# Mutating a nanobody against a cyanobacterial protein

Our target is a C-type lysozyme inhibitor domain-containing protein from Cyanophyceae.

Target sequence: MINNPGAILPESSDSGFIKCNNDEIAIPKNTPVTVLNGNGKRTYSAFINNSLSDITLVLEDKSKAAINKGIVLKPNGSFEITSINLYKGKVSVISAQNSRLSFVECSE

Starting nanobody sequence: EVQLVESGGGLVQTGDSLRLSCAASGSVSDIYFAAWFRQAPGKQRELVARVIGGGNKYYADFAKVRFTISRDTAKQTVYLQMSSLRPEDTAVYYCAVFDGSRFYWGQGTQVTVSS

Modelled complex:
Amino acid sequence: MINNPGAILPESSDSGFIKCNNDEIAIPKNTPVTVLNGNGKRTYSAFINNSLSDITLVLEDKSKAAINKGIVLKPNGSFEITSINLYKGKVSVISAQNSRLSFVECSE
Amino acid sequence: EVQLVESGGGLVQTGDSLRLSCAASGSVSDIYFAAWFRQAPGKQRELVARVIGGGNKYYADFAKVRFTISRDTAKQTVYLQMSSLRPEDTAVYYCAVFDGSRFYWGQGTQVTVSS
Repeated sequence: MINNPGAILPESSDSGFIKCNNDEIAIPKNTPVTVLNGNGKRTYSAFINNSLSDITLVLEDKSKAAINKGIVLKPNGSFEITSINLYKGKVSVISAQNSRLSFVECSE
Repeated sequence: EVQLVESGGGLVQTGDSLRLSCAASGSVSDIYFAAWFRQAPGKQRELVARVIGGGNKYYADFAKVRFTISRDTAKQTVYLQMSSLRPEDTAVYYCAVFDGSRFYWGQGTQVTVSS
């Protein structure tokens, strides 16, 4: 990981240096939705299917989202992007039914 | 409980090929994400290759030409075919799969490439 050379070291700080944003989005049936834009500073993301239908998640622009042609999240399923499988591009979703997705994105 | 077991590692010479296998035990019926990672001594674990549902594959730059990820859904097995091996490919190789609900990780298999 390459940090900003001018950044203050966090050793003595109680606040830490990771900023996380949490949100939830509605996914209208058969409608691709962008969940995350590209983010070169991303360090972590997680996605949780909070609905009763499968959600297909793709590591692509929403124009490439197609049902079952990606990472399928079962109801209550979760998928993580961490430092060891880090992907910093767009994340998009599609579902055959009205659905809801909870997610978090953390950045340096 | 589902467990992943990697096999196919070993000591080989520069230029050799190896095929790594990752077999799921238990009731994993679908694989929506499968990947191979590697970790050399003193280094962070890094992605080698991944395949997702629909068949889309991604390879790290060092792997694009020399390595191929594949899966056999009937056998619940994920493969990494490695060709033209080099000493810098020496690492413990780990597989990971996502079944729609959770990730499973293997214990790793050692690959050592002598010059």

Every structure and outcome we discuss is a computed prediction, and no affinity has been measured.

## F33Y/I52L/S101Q

We begin with F33Y/I52L/S101Q, numbered sequentially along the nanobody, and get a predicted gain over the start. In CDR1, Tyr33 keeps the phenylalanine's contacts with target Ile71 and Phe79. In CDR2, Leu52 sits against target Gly70 and Ile71, as isoleucine did.

The visible change is in CDR3. Ser101 only grazed the target, whereas the longer Gln101 lies against target Lys74 and hydrogen-bonds to the backbone of Pro75. That reach may help, though the mutations came together. This mutant becomes our incumbent, the design we build on and compare against.

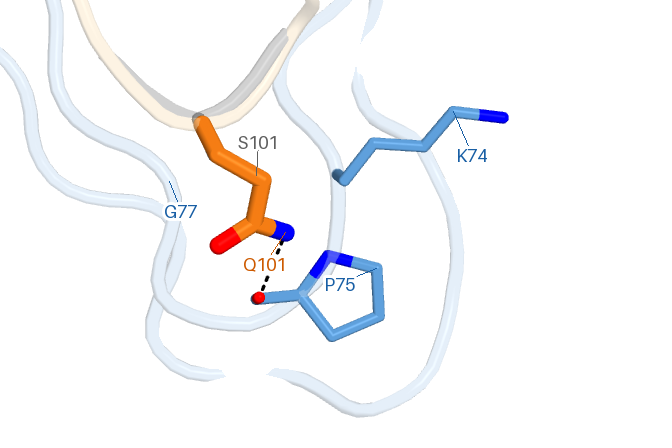
S101Q beside target Lys74, Pro75 and Gly77, with the old side chain gray, the new one orange and target residues blue. In every panel, a dashed line is a polar contact in that particular model; the text follows the consensus of the predictions, so the two can differ.

## Y32V/N56H

Y32V/N56H brings a large predicted loss. The nanobody's Tyr32 covered target Ile71, Val72 and Lys74 and hydrogen-bonded to that lysine, while its Asn56, in CDR2, bonded to target Glu60. Valine lacks the ring and hydroxyl, and histidine repositions the polar atoms. The mutant has no reliable pose, so we can only infer the cause. We keep the incumbent.

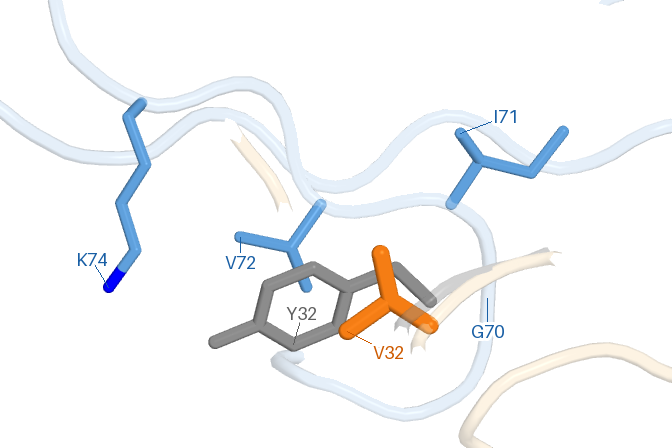
Y32V laid onto the incumbent's pose, near target Ile71, Val72 and Lys74.

## Y32W/F98W

With Y32W/F98W, the predicted loss is again large. Phe98, in CDR3, nestled among target Ile71, Leu73, Ser78 and Phe79, a largely hydrophobic patch. Tryptophan might crowd it, but position 32 grows too, and without a trustworthy pose we cannot separate the two.

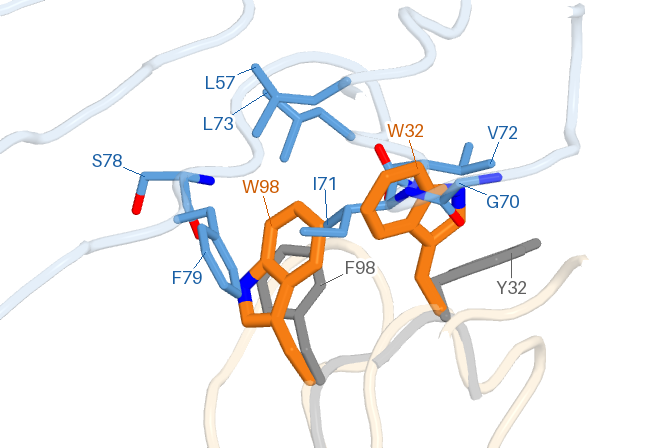
F98W and Y32W superimposed on the incumbent's pose, around target Ile71, Val72, Leu73 and Phe79.

## Y32S/Y33I/F98L

Now take Y32S/Y33I/F98L: a steep predicted loss. All three original rings touched target Ile71. Serine offers little surface, and isoleucine and leucine, though hydrophobic, lack flat faces. Losing that cover plausibly explains why no firm pose emerges.

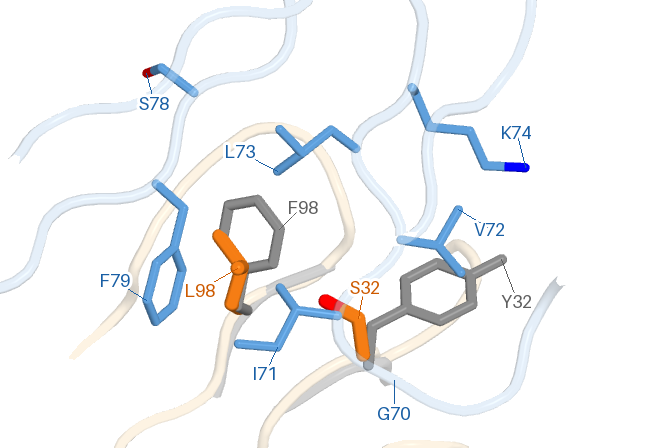
F98L and Y32S placed on the incumbent's pose, near target Ile71, Val72, Lys74 and Phe79.

## Y33W/R50E

Y33W/R50E also gives a large predicted loss, with the pose unresolved. Tryptophan may be too bulky where Tyr33 met target Ile71 and Phe79. Arg50, in CDR2, only brushed target Leu59, so its contacts say little about the charge reversal.

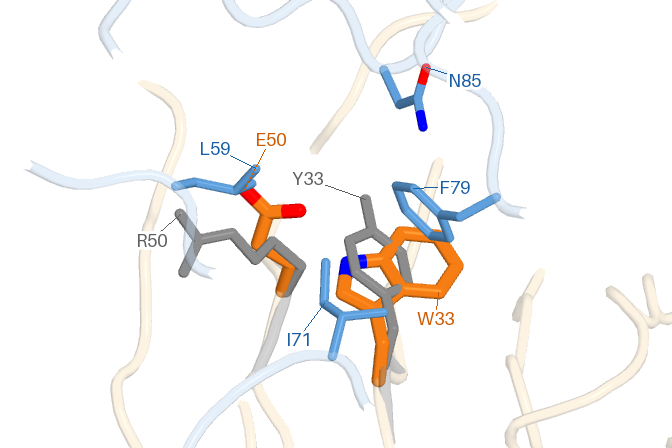
Y33W and R50E overlaid on the incumbent's pose, with target Leu59, Ile71 and Phe79.

## R50P/G54T

For R50P/G54T we see a heavy predicted loss and no dependable pose. Arg50 had little contact, and the nanobody's Gly54 merely skimmed target Asn68, Lys69 and Gly70. Contacts hardly explain this. Proline and threonine both restrict the backbone, so they may distort CDR2.

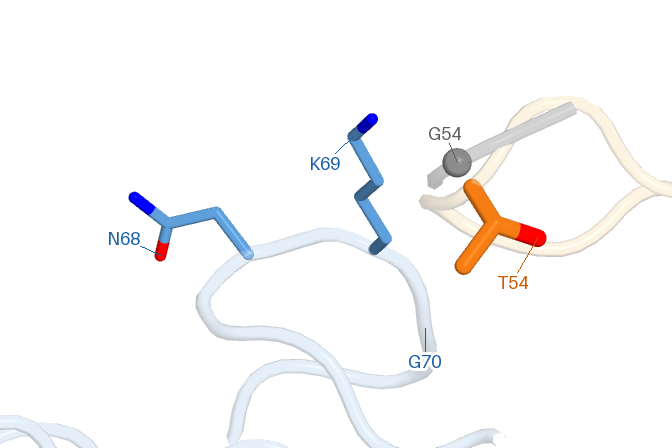
G54T laid onto the incumbent's pose, beside target Asn68, Lys69 and Gly70.

## R102A/F103L

Next comes R102A/F103L, in CDR3, and a predicted gain. Neither arginine nor alanine at 102 touches the target steadily, and Leu103 gives up the phenylalanine's contact with target Phe79.

But look at the framework: Leu47 now makes a backbone-to-backbone hydrogen bond with target Ile84 and rests against Asn85. Perhaps the smaller side chains let the nanobody settle differently, since the local contacts don't explain the gain. Both mutations go into the new incumbent.

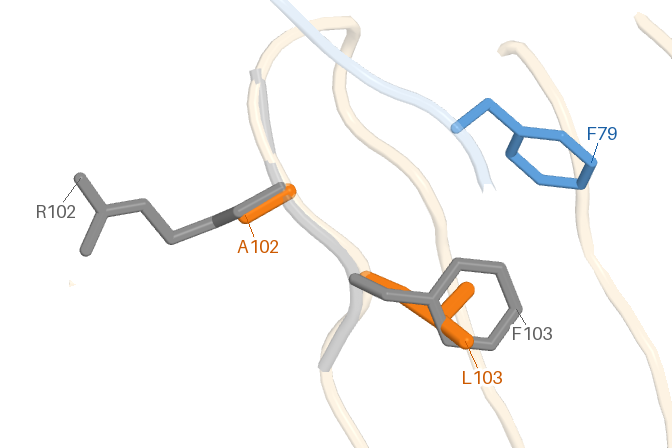
F103L and R102A, with target Phe79.

## Y32V/G53D/Q101H

Y32V/G53D/Q101H produces a large predicted loss, and its placement is uncertain. Valine again removes the ring over target Ile71 and Val72. Histidine may miss Gln101's bond to target Pro75. And Gly53, in CDR2, was bonded backbone to backbone with target Gly70, an approach that may leave no room for aspartate.

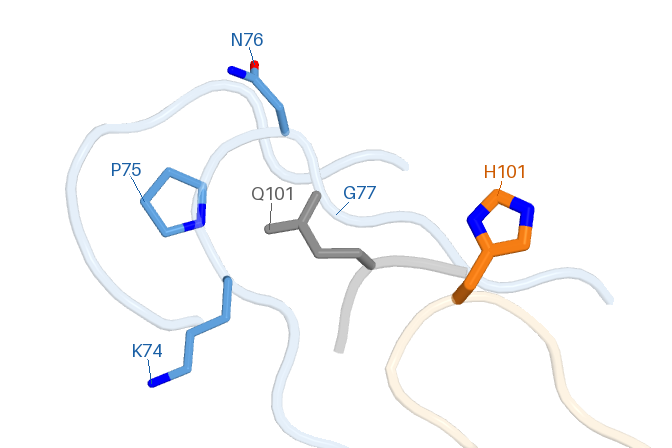
Q101H near target Lys74, Pro75, Asn76 and Gly77.

## G53P/G54R

The predicted loss for G53P/G54R is severe, with no convincing pose. Proline stiffens the backbone that bonded to target Gly70 and removes its amide hydrogen. Arginine adds bulk and positive charge near target Lys69. Either could disrupt this glycine-rich turn.

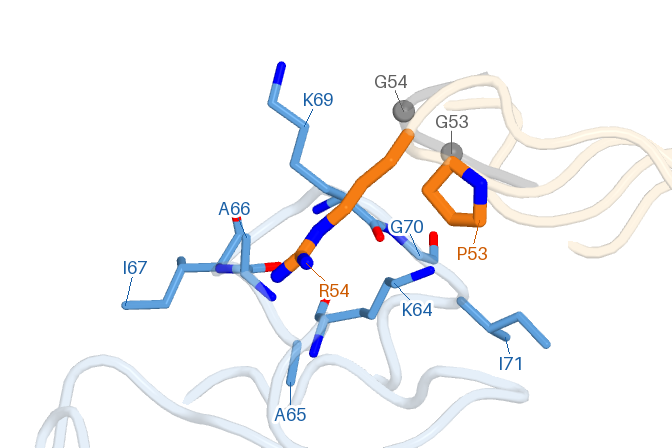
G54R and G53P superimposed on the incumbent's pose, near target Lys69, Gly70 and Ile71.

## G53S/F98L/G100F

G53S/F98L/G100F comes out as a large predicted loss. The nanobody's Gly53 and Gly100 bonded through their backbones to target Gly70 and Lys74, respectively. Side chains could obstruct both approaches, while Leu98 removes the ring beside target Phe79. No credible pose tells us which matters.

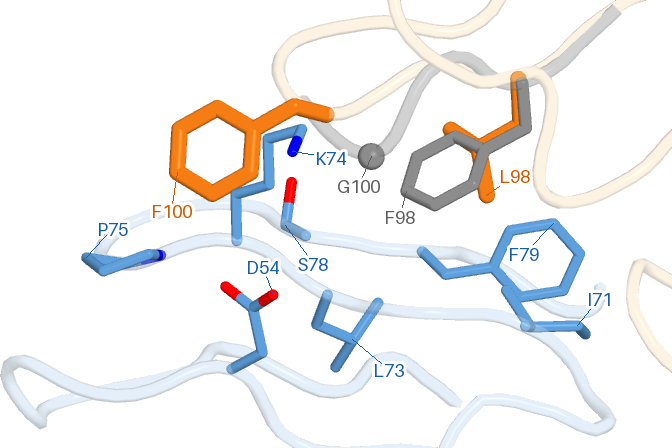
F98L and G100F placed on the incumbent's pose, among target Ile71, Leu73, Lys74 and Phe79.

## L52F/G54Y/F98W

With L52F/G54Y/F98W we get another large predicted loss and an undefined pose. Everything grows here: Leu52 against target Gly70 and Ile71, Gly54 beside the target's Lys69 loop, and Phe98 in its hydrophobic patch. Crowding is a reasonable guess, and both mutants containing Trp98 have fared badly.

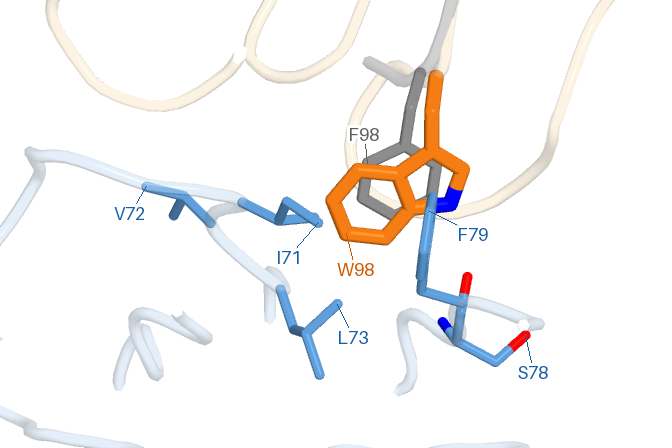
F98W overlaid on the incumbent's pose, with target Ile71, Leu73, Ser78 and Phe79.

## Y32F/Y33L/N56Q

Y32F/Y33L/N56Q leads to a large predicted loss, again without a settled pose. Phe32 keeps a ring but drops the hydroxyl. Leu33 removes the ring that met target Ile71 and Phe79, and the longer Gln56 may misplace the amide that bonded to target Glu60. Even conservative mutations can add up.

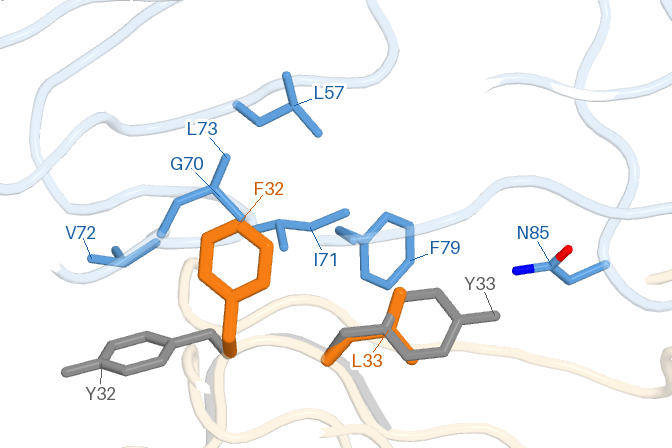
Y32F and Y33L laid onto the incumbent's pose, near target Ile71, Val72 and Phe79.

## G53L/N56V/F98L

For G53L/N56V/F98L, the result is a sharp predicted loss with no reliable placement. Leu53 adds bulk at the backbone bond to target Gly70, Val56 has no polar group for target Glu60, and Leu98 again replaces the ring beside target Phe79. Any of these could be responsible.

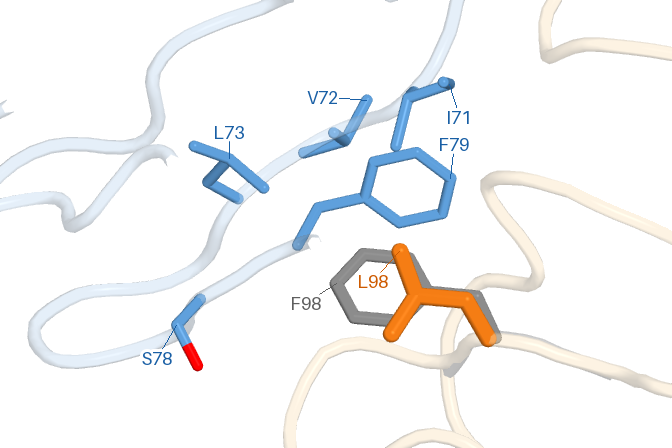
F98L superimposed on the incumbent's pose, among target Ile71, Leu73, Ser78 and Phe79.

## Y32W/L52Q/F98H

Y32W/L52Q/F98H yields a predicted gain and becomes the incumbent. Trp32 still covers target Ile71 and Val72, but trades Lys74 for Asn68. Gln52 keeps target Gly70 and lets go of Ile71. His98 retains target Ile71 and Phe79, gives up Leu73, and hydrogen-bonds to the backbone of Ser78. A compact ring with polar nitrogens seems to suit this spot.

Elsewhere, the nanobody's Arg50 now packs against target Leu59, Leu103 against Phe79, and Trp105 against Asn85. Meanwhile, Tyr33 loses target Phe79, Phe37 loses Ile84, and Leu47's backbone bond disappears.

Remember that Trp32 also appeared in a large predicted loss, alongside Trp98. Its partners evidently matter, and the credit here belongs to the combination.

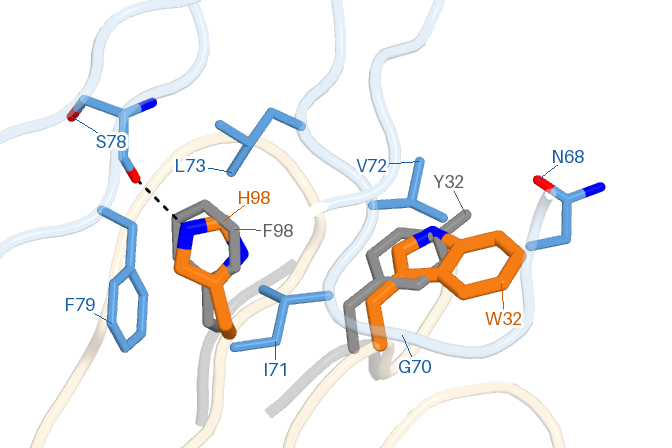
F98H and Y32W, with target Asn68, Ile71, Val72, Ser78 and Phe79.

## W32Q/G54D

W32Q/G54D gives a large predicted loss and no secure pose. Glutamine probably cannot replace Trp32's broad face over target Asn68, Ile71 and Val72. Aspartate at 54 might seem a match for nearby target Lys69, but every mutant replacing this glycine has fared badly, whatever the charge, hinting at a backbone constraint.

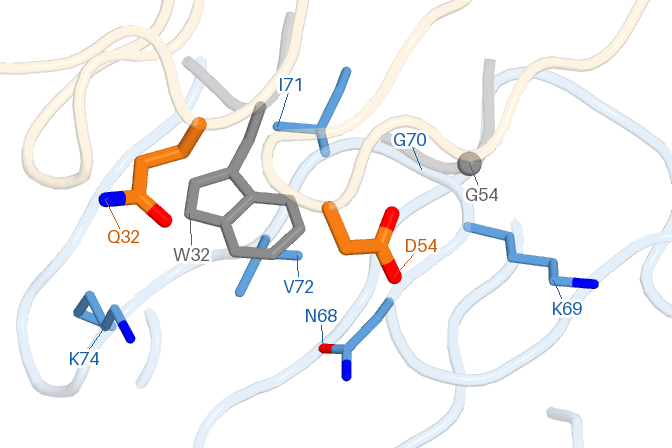
W32Q and G54D, near target Asn68, Lys69, Ile71 and Val72.

## W32H/Q101S/L103F

With W32H/Q101S/L103F, the predicted loss is large, and we can watch the pose shift. The smaller His32 keeps target Ile71 and Val72 but loses Asn68. Gln101 had a backbone-to-backbone bond with target Ser78, which Ser101 only grazes. Phe103 touches target Phe79, as leucine did.

Tyr33 and Phe37 regain their lost contacts, and Gln52 bonds to the backbone of target Leu59. However, Gln52 leaves target Gly70, His98 leaves Ile71, and Trp105 leaves Asn85. Apparently the new contacts cannot make up for those lost.

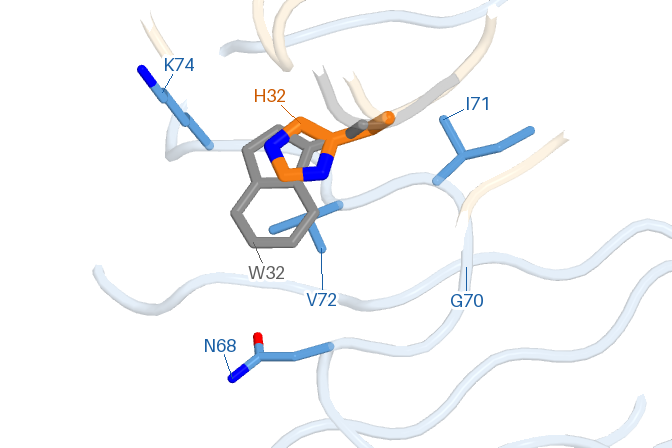
W32H beside target Asn68, Ile71 and Val72.

## Y33V/G100N

Y33V/G100N registers a large predicted loss, with the pose in doubt. Valine may fall short of target Ile71, which Tyr33 reached, and asparagine may hinder Gly100's backbone bond with target Lys74. The incumbent stands.

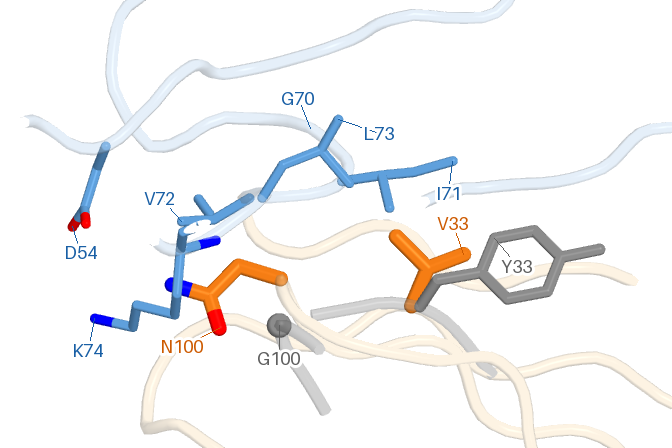
G100N and Y33V overlaid on the incumbent's pose, near target Ile71, Val72 and Lys74.

## The final design

Our best design is the incumbent reached with Y32W/L52Q/F98H. Relative to the start, it carries Y32W/F33Y/I52Q/F98H/S101Q/R102A/F103L and shows a large predicted gain, with a confidently modelled interface.

Final sequence: EVQLVESGGGLVQTGDSLRLSCAASGSVSDIWYAAWFRQAPGKQRELVARVQGGGNKYYADFAKVRFTISRDTAKQTVYLQMSSLRPEDTAVYYCAVHDGQALYWGQGTQVTVSS

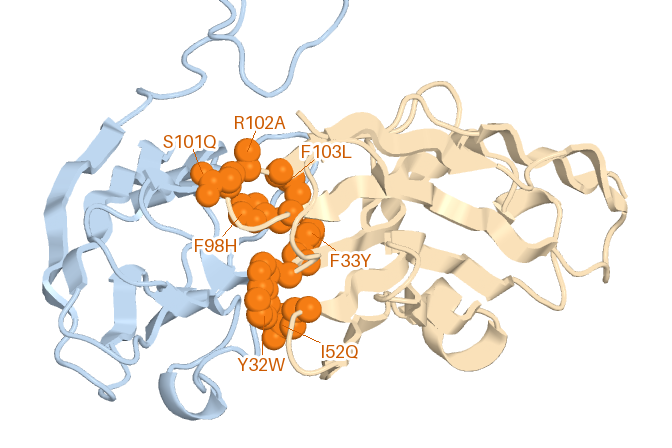
The whole final complex, with the target pale blue, the nanobody pale orange and side chains that differ from the start as orange spheres.

## What this target wants

So what do the predictions favor? No mutation was tested alone, so treat these as patterns.

First, they favor rings around the target's hydrophobic strand residues Ile71, Val72 and Phe79. That means tryptophan or tyrosine at nanobody position 32, tyrosine or phenylalanine at 33, and histidine or phenylalanine at 98. The best combination has Trp32, Tyr33 and His98, whose polar ring can also bond to the backbone of target Ser78.

Second, they favor close backbone contact. Keep the nanobody's Gly53 against target Gly70 and its Gly100 against target Lys74, along with Gly54 in the turn. Glutamine suits 101, near target Ser78, and fits at 52, beside target Gly70.

Third, they favor support at the edges. Framework residues Phe37, Arg45 and Trp105 cover the target's Ile84–Asn85 loop, Arg50 meets target Leu59, and Leu103, alongside the small Ala102, reaches target Phe79.

Avoid non-aromatic side chains at nanobody positions 32, 33 and 98, tryptophan at 33 or 98, and replacements for those three glycines, and be cautious about changing Arg50 or Asn56. Every mutant making such a change carries a large predicted loss.